# Designing a nanobody against a DUF424 protein

The target is a DUF424 domain-containing protein from Candidatus Pacearchaeota.

Target sequence: MMICIKLHKSYRNVVAVCDANLIGKRFEEGKMQLYCRESFYKEEEISYEEAVKRIKFQSMEDATFNIIGEKSIKAAIEAELINPEYVKTVQKIPFILVLL

Starting nanobody: QWQLVESGGGLVQAGGSLRLSCTASGFTFRLYAMGWYRQTAGNEREWVAFIANDVFIEYADSVEGRFTISRDNAKNTVYLQMNSLKPEDTAVYYCAAGRTYSPDPDARKYWGQGTPVTVSS

Folding the sequences together gives this model.
Amino acid sequence: MMICIKLHKSYRNVVAVCDANLIGKRFEEGKMQLYCRESFYKEEEISYEEAVKRIKFQSMEDATFNIIGEKSIKAAIEAELINPEYVKTVQKIPFILVLL
Amino acid sequence: QWQLVESGGGLVQAGGSLRLSCTASGFTFRLYAMGWYRQTAGNEREWVAFIANDVFIEYADSVEGRFTISRDNAKNTVYLQMNSLKPEDTAVYYCAAGRTYSPDPDARKYWGQGTPVTVSS
């Protein structure tokens, strides 16, 4: 199963991570809207195991993260980036927007 | 030096519409979460709407269904389309920017000077 990742270069980088099967989809629940925009999340498609490594490396480089999807969130938890208690959902799609 | 400049405020009748704009400079706009807040005299700023990049939007209960937040990263601008305005929407409206996912005003790094909106009954 593939994960999409994009590195947004800045003085403090933003790493966008999204399950590949969610790219282009929109979710709405009450007052919240979530859009898995291809141009924000997709630079390359990588494996789950590679996503864990990339997230861990970028966390050590003081990047911030925008992460959507069950597999992408699981990879971030395995990489020790986030505590699962802080994960939010829209239509059961887990996500987190983290600035570390 | 950073700058946030709001515009589009004014006087409008109840039931009417206004579109607020906030233009940013001095930071990488597309990577910042943008929010709109409003304040009446003697009260704390109230969160109205939030947009994280182009991927997440959230509204306060009091404006859901009536207000729409959007952004144009090419123009470094965030918008607030306000429809079906009510007298209780009367306030000074501020845009704010930050890198954190939080509607809490204390989590915002940059603030505009505000644009007043008056909704007459």
């Amino acid at each position: 199963m593939m994960i999409c990742i994009k590195l947004h270069k800045s003085y403090r980088n933003v790493v966008a991570v999204c399950d590949a099967n969610l790219i282009g989809k929109r979710f709405e629940e009450g007052k919240m809207q979530l859009y898995c925009r291809e141009s924000f999340y997709k630079e390359e498609e990588i494996s789950y195991e590679e996503a864990v490594k990339r997230i861990k490396f970028q966390s050590m480089e003081d990047a911030t993260f925008n992460i959507i999807g069950e597999k992408s969130i699981k990879a971030a938890i395995e990489a020790e980036l986030i505590n699962p208690e802080y994960v939010k959902t829209v239509q059961k799609i887990p996500f987190i927007l983290v600035l570390l | 030096q950073w700058q946030l400049v709001e515009s589009g405020g004014g006087l409008v009748q109840a039931g009417g519409s206004l579109r607020l704009s906030c233009t940013a400079s001095g930071f990488t706009f597309r990577l910042y979460a943008m929010g709109w807040y409003r304040q009446t005299a003697g009260n704390e700023r109230e969160w109205v709407a939030f947009i994280a990049n182009d991927v997440f939007i959230e509204y306060a209960d009091s404006v859901e269904g009536r207000f729409t937040i959007s952004r144009d990263n090419a123009k470094n601008t965030v918008y607030l389309q306000m429809n079906s305005l009510k007298p209780e929407d009367t306030a000074v409206y501020y845009c704010a920017a930050g890198r954190t996912y939080s509607p809490d005003p204390d989590a915002r790094k940059y603030w505009g000077q505000g644009t007043p909106v008056t909704v007459s009954s």

All structures and binding outcomes here are computed predictions, and none has been measured. Residues are numbered sequentially along each chain, with no antibody scheme.

## CDR3 and the CDR2 strand

What do the binder mutations R99H/Y101W do in CDR3?

Result: The pair is predicted to be tolerated, ranking about the same, and the parent sequence stays. R99's hydrogen bond to the backbone of target R12 is lost, and H99 only grazes target L100. W101 keeps tyrosine's contact with target L97 and adds N66, while binder T100 leaves target L99. Gains and losses may cancel.

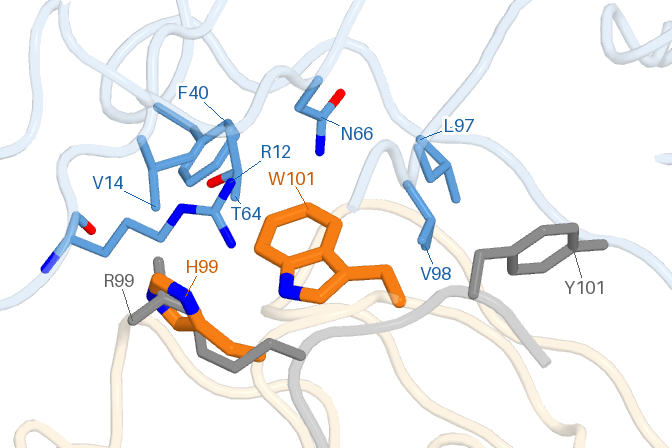
R99H/Y101W near target R12, N66 and L97, with old side chains gray, new ones orange and target residues blue. The close-ups each come from a single predicted structure, whose polar contacts are dashed; the description keeps to bonds found in a majority of the models.

How does V55W fare in CDR2?

Result: Predicted affinity falls sharply. V55 pairs its backbone with that of target Y35 and rests against target F40 and Y41. The mutant cannot be placed reliably, perhaps because a bulky indole will not fit there while the backbones stay paired.

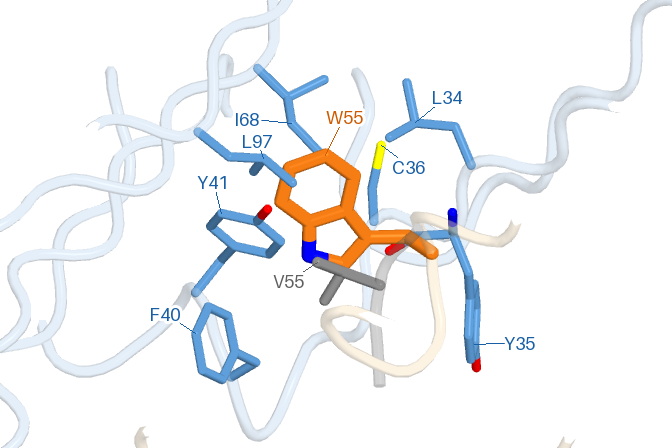
V55W laid onto the parent's pose, beside target Y35, F40 and Y41.

What follows from A52V/T100G, spanning CDR2 and CDR3?

Result: The design ranks higher and becomes the parent sequence. A52 scarcely reaches target L97, whereas V52 packs against it. G100 gives up threonine's contact with target L99 and just brushes V98, and binder Y101 leaves target L97. Fuller hydrophobic packing at 52 is a plausible cause, but neither mutation is tested alone.

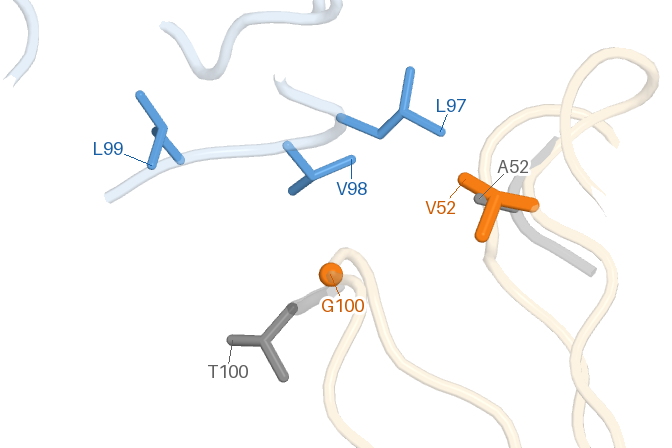
A52V/T100G with target L97, V98 and L99.

Does swapping isomers, I57L, matter in CDR2?

Result: The mutation is computed to be unfavorable. Both residues pack against target Q33 and hydrogen-bond to it backbone to backbone, so the contacts do not explain the drop. Beta-branched isoleucine may better support an extended strand.

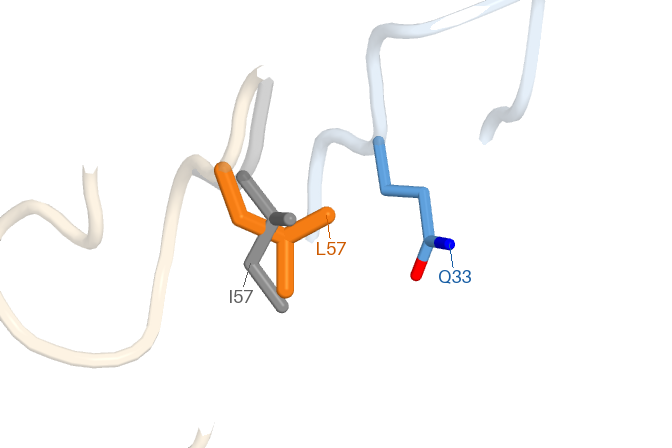
I57L beside target Q33.

What about E58D/Y101M, in CDR2 and CDR3?

Result: This design ranks lower. The shorter D58 keeps target M32 but loses K31, and binder Y59 trades its backbone pairing with K31 for a different hydrogen bond. M101 extends from tyrosine's partner, target K88, to F95, I96 and L97. Disturbing the strand may outweigh that added packing.

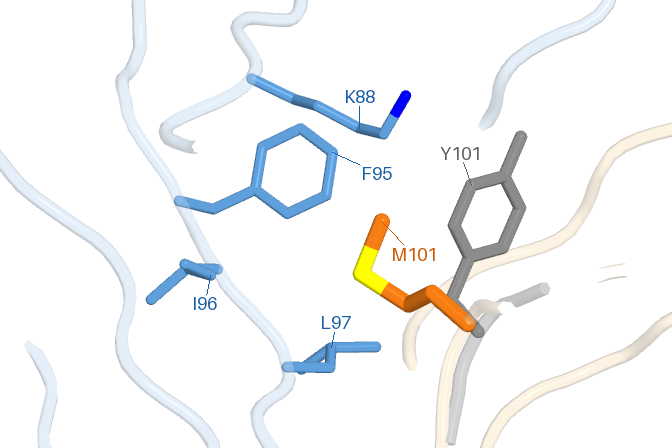
Y101M among target K88, F95, I96 and L97.

## The CDR2 turn and CDR1

What happens when D54R reverses a charge in CDR2?

Result: It is predicted to be severely damaging. D54 lies against target R37, a natural partner for an acid. Arginine would put like charges together, which may be why no dependable bound arrangement emerges.

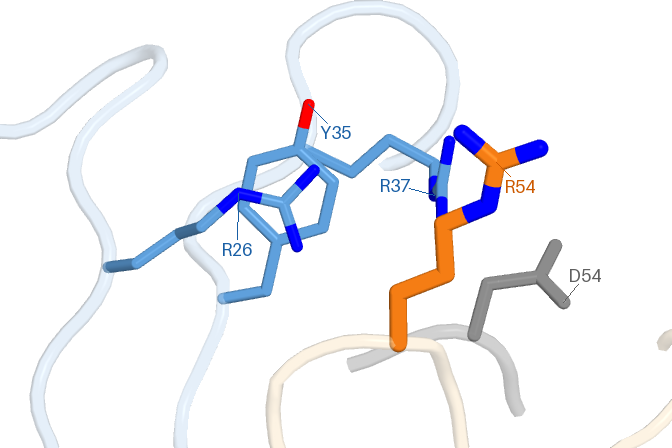
D54R laid onto the parent's pose, near target R26, Y35 and R37.

How does CDR2 respond to D54N/F56Y/Y59F?

Result: Predicted affinity falls. N54 has a backbone hydrogen bond with target R37 but no charge to complement it. Y56 keeps the same hydrophobic neighbors, and F59 still pairs with target K31. Elsewhere, binder Y101 regains target L97 and binder L31 loses target H8. The missing acid is a reasonable suspect, though it is not isolated.

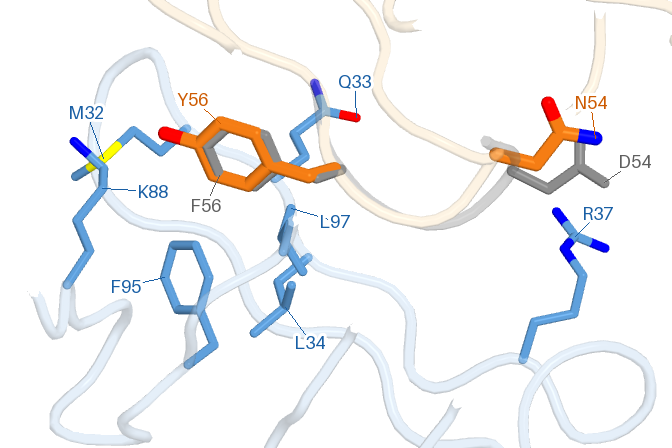
D54N and F56Y with target M32, L34, R37, F95 and L97.

What does Y32N/D54Y/Y101W do across the three CDRs?

Result: The combination is computed to be unfavorable. In the parent, Y32 lightly touches target Y11, D54 meets target R37 and Y101 meets target K88. The mutant's placement is too uncertain to read new contacts, but the drop again fits a preference for aspartate at 54.

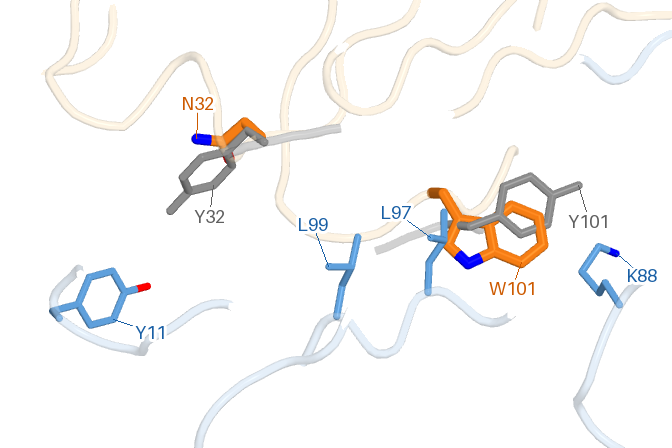
Y32N and Y101W with target Y11, K88, L97 and L99.

Where does L31I/V52P/I57L, in CDR1 and CDR2, rank?

Result: It ranks far lower, with no trustworthy model of the complex. The parent's L31, V52 and I57 contact target H8, L97 and Q33, respectively. I57L is already unfavorable alone, and proline, rigid and lacking a backbone NH, may further distort CDR2.

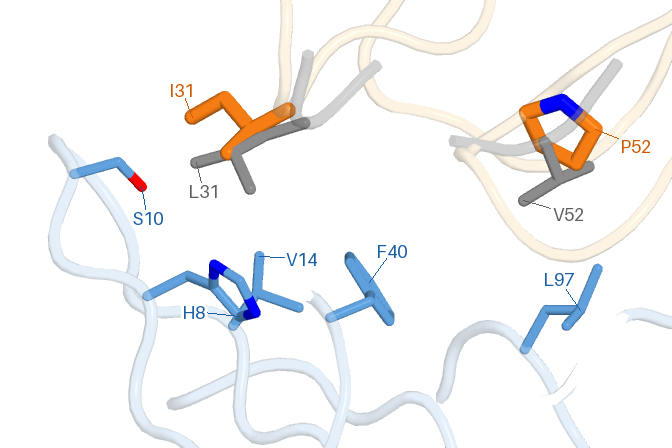
L31I and V52P near target H8, V14, F40 and L97.

And Y32H/D54F/V55L, in the same loops?

Result: Predicted affinity falls steeply, and the binding geometry is unresolved. Y32 has only a glancing contact with target Y11 to lose. Likelier causes are removing the acid beside target R37 and enlarging the valine that fits against target F40 and Y41, though their effects cannot be separated.

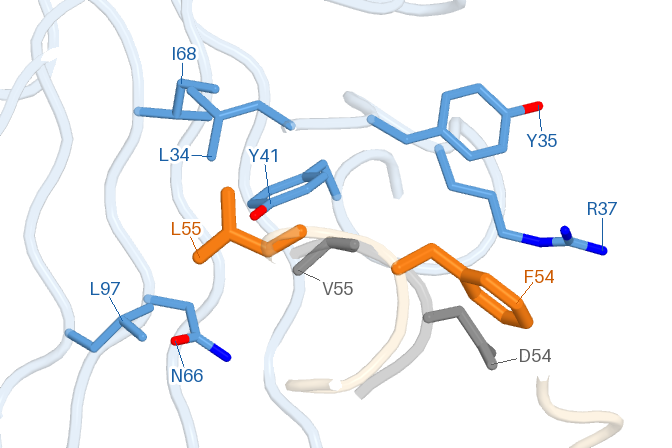
D54F and V55L with target Y35, R37 and Y41.

What comes of lengthening a CDR2 amide with N53Q?

Result: The mutation is predicted to be advantageous and joins the parent sequence. Like asparagine, glutamine leans on target F40 and hydrogen-bonds to target N66. Unchanged partners leave the gain unexplained, although the extra methylene might allow a more relaxed geometry.

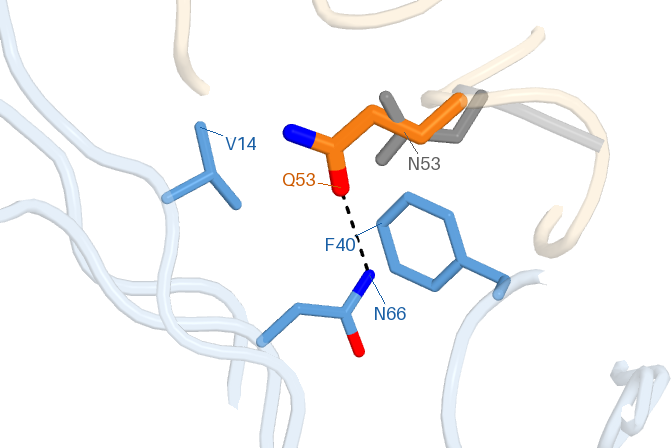
N53Q beside target V14, F40 and N66.

What if Y32A removes an aromatic ring from CDR1?

Result: Predicted affinity rises, and A32 is carried forward. Y32 hydrogen-bonds to target Y11 in the starting design, but by now it has no persistent target contact, and neither does alanine. The benefit may be indirect, perhaps through loop shape.

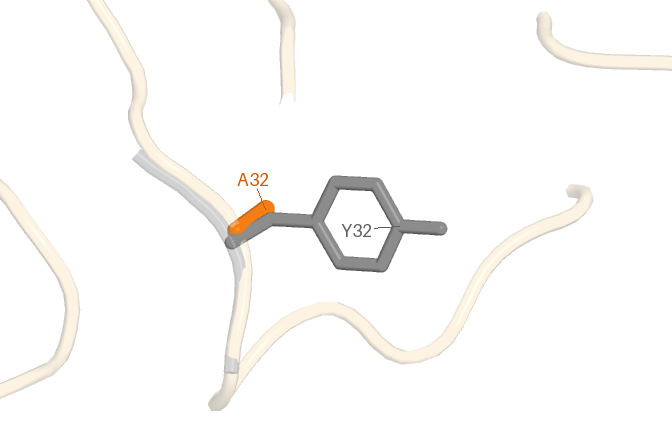
Y32A, with no target residue close enough to be drawn.

## Along the CDR2 strand and over to CDR3

How does E58P affect the strand?

Result: It is computed to be strongly unfavorable. E58 lies against target K31 and M32, between binder I57 and Y59, which both pair with the target's backbone. The mutant yields no reliable complex, plausibly because proline disrupts this extended stretch.

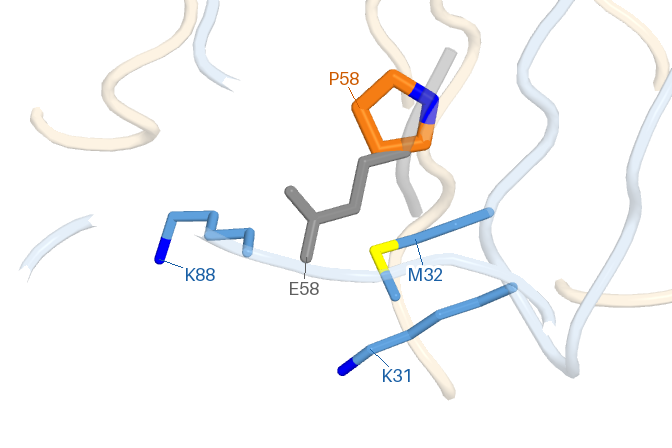
E58P with target K31, M32 and K88.

What is the effect of F56Y/I57H/R99Y, in CDR2 and CDR3?

Result: The design ranks much lower. Y56 retains target M32, L34 and F95 but loses L97. H57 keeps the backbone pairing with target Q33 and also packs against it. Y99 gives up arginine's contacts with target R12 and only skims L99 and L100. Any of these mutations could contribute.

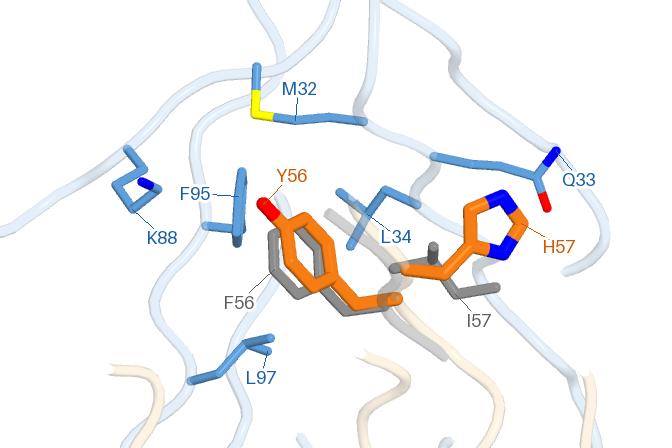
F56Y and I57H near target M32, Q33, L34, F95 and L97.

What does F56Y do alone?

Result: It is predicted to be tolerated, with about the same rank, so the parent sequence keeps F56. Either ring contacts target M32, L34, F95 and L97, although binder R99 stops packing against target R12. This suggests that the earlier drops involving F56Y arise from its companions or from the combinations.

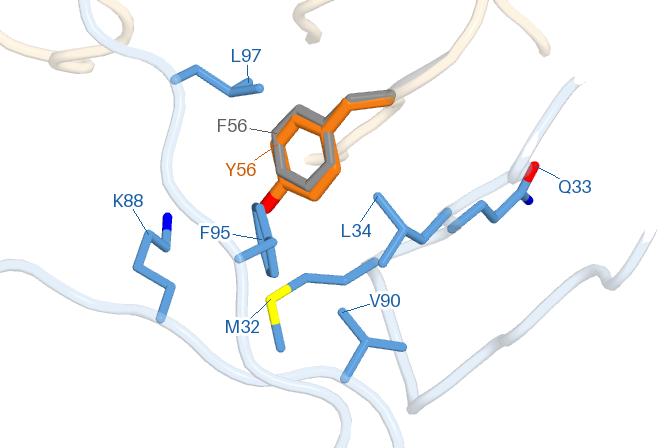
F56Y among target M32, L34, F95 and L97.

How does A33V/R99H/S102N, in CDR1 and CDR3, compare?

Result: It is computed to be favorable and becomes the parent sequence. R99 hydrogen-bonds to the backbone of target R12 and packs against that residue, bringing positive charges close. H99 instead settles against target L100. V33 faintly touches target L99, position 102 makes no lasting contact before or after, and binder E58 loses target K31. Relief of repulsion may help, but R99H is not isolated and brings no gain in R99H/Y101W.

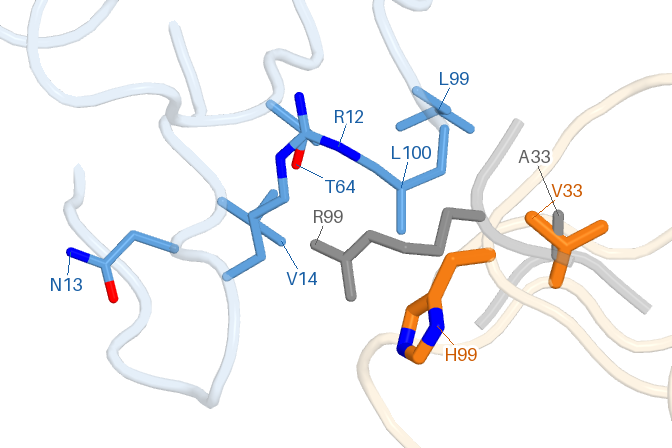
A33V and R99H with target R12, L99 and L100.

## The whole interface

The best design carries A33V, R99H and S102N on top of Y32A, A52V, N53Q and T100G. It ranks far higher than the start, and its interface is predicted with confidence.

Final nanobody: QWQLVESGGGLVQAGGSLRLSCTASGFTFRLAVMGWYRQTAGNEREWVAFIVQDVFIEYADSVEGRFTISRDNAKNTVYLQMNSLKPEDTAVYYCAAGHGYNPDPDARKYWGQGTPVTVSS

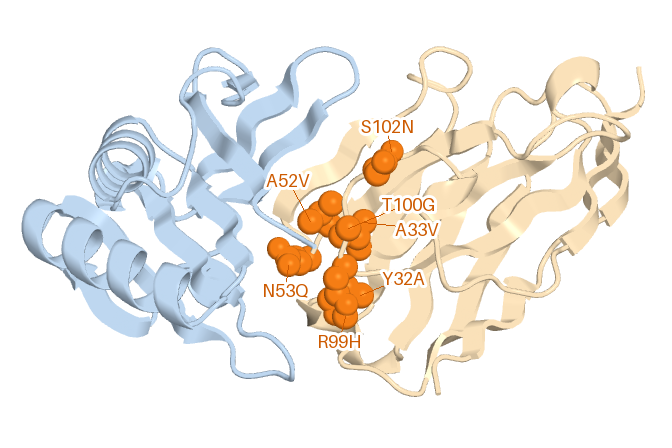
The final complex, with the target pale blue, the binder pale orange and side chains that differ from the start as orange spheres.

The predictions favor a binder built around a CDR2 strand, with V55, I57 and Y59 pairing backbone to backbone with target Y35, Q33 and K31. They prefer compact valine at 55, against target F40 and Y41, and isoleucine over leucine at 57. At 56, either phenylalanine or tyrosine suits the hydrophobic patch of target M32, L34, F95 and L97.

Around that strand, the favored design has valine at 52 against target L97 and glutamine at 53 reaching target F40 and N66. Its acids D54 and D61 form salt bridges with target R37 and K31, respectively. In CDR1, R30 hydrogen-bonds to target H8, L31 covers target H8 and V14, and alanine is preferred to tyrosine at 32. In CDR3, H99 and Y101 lie against target L100 and L97, though the evidence for each comes from combined mutations.

The predictions argue most clearly against great bulk at 55, positive charge at 54 and proline at 58. Every design that replaces D54 or I57 ranks lower, so they favor keeping the strand and its acid intact while adjusting the side chains around them.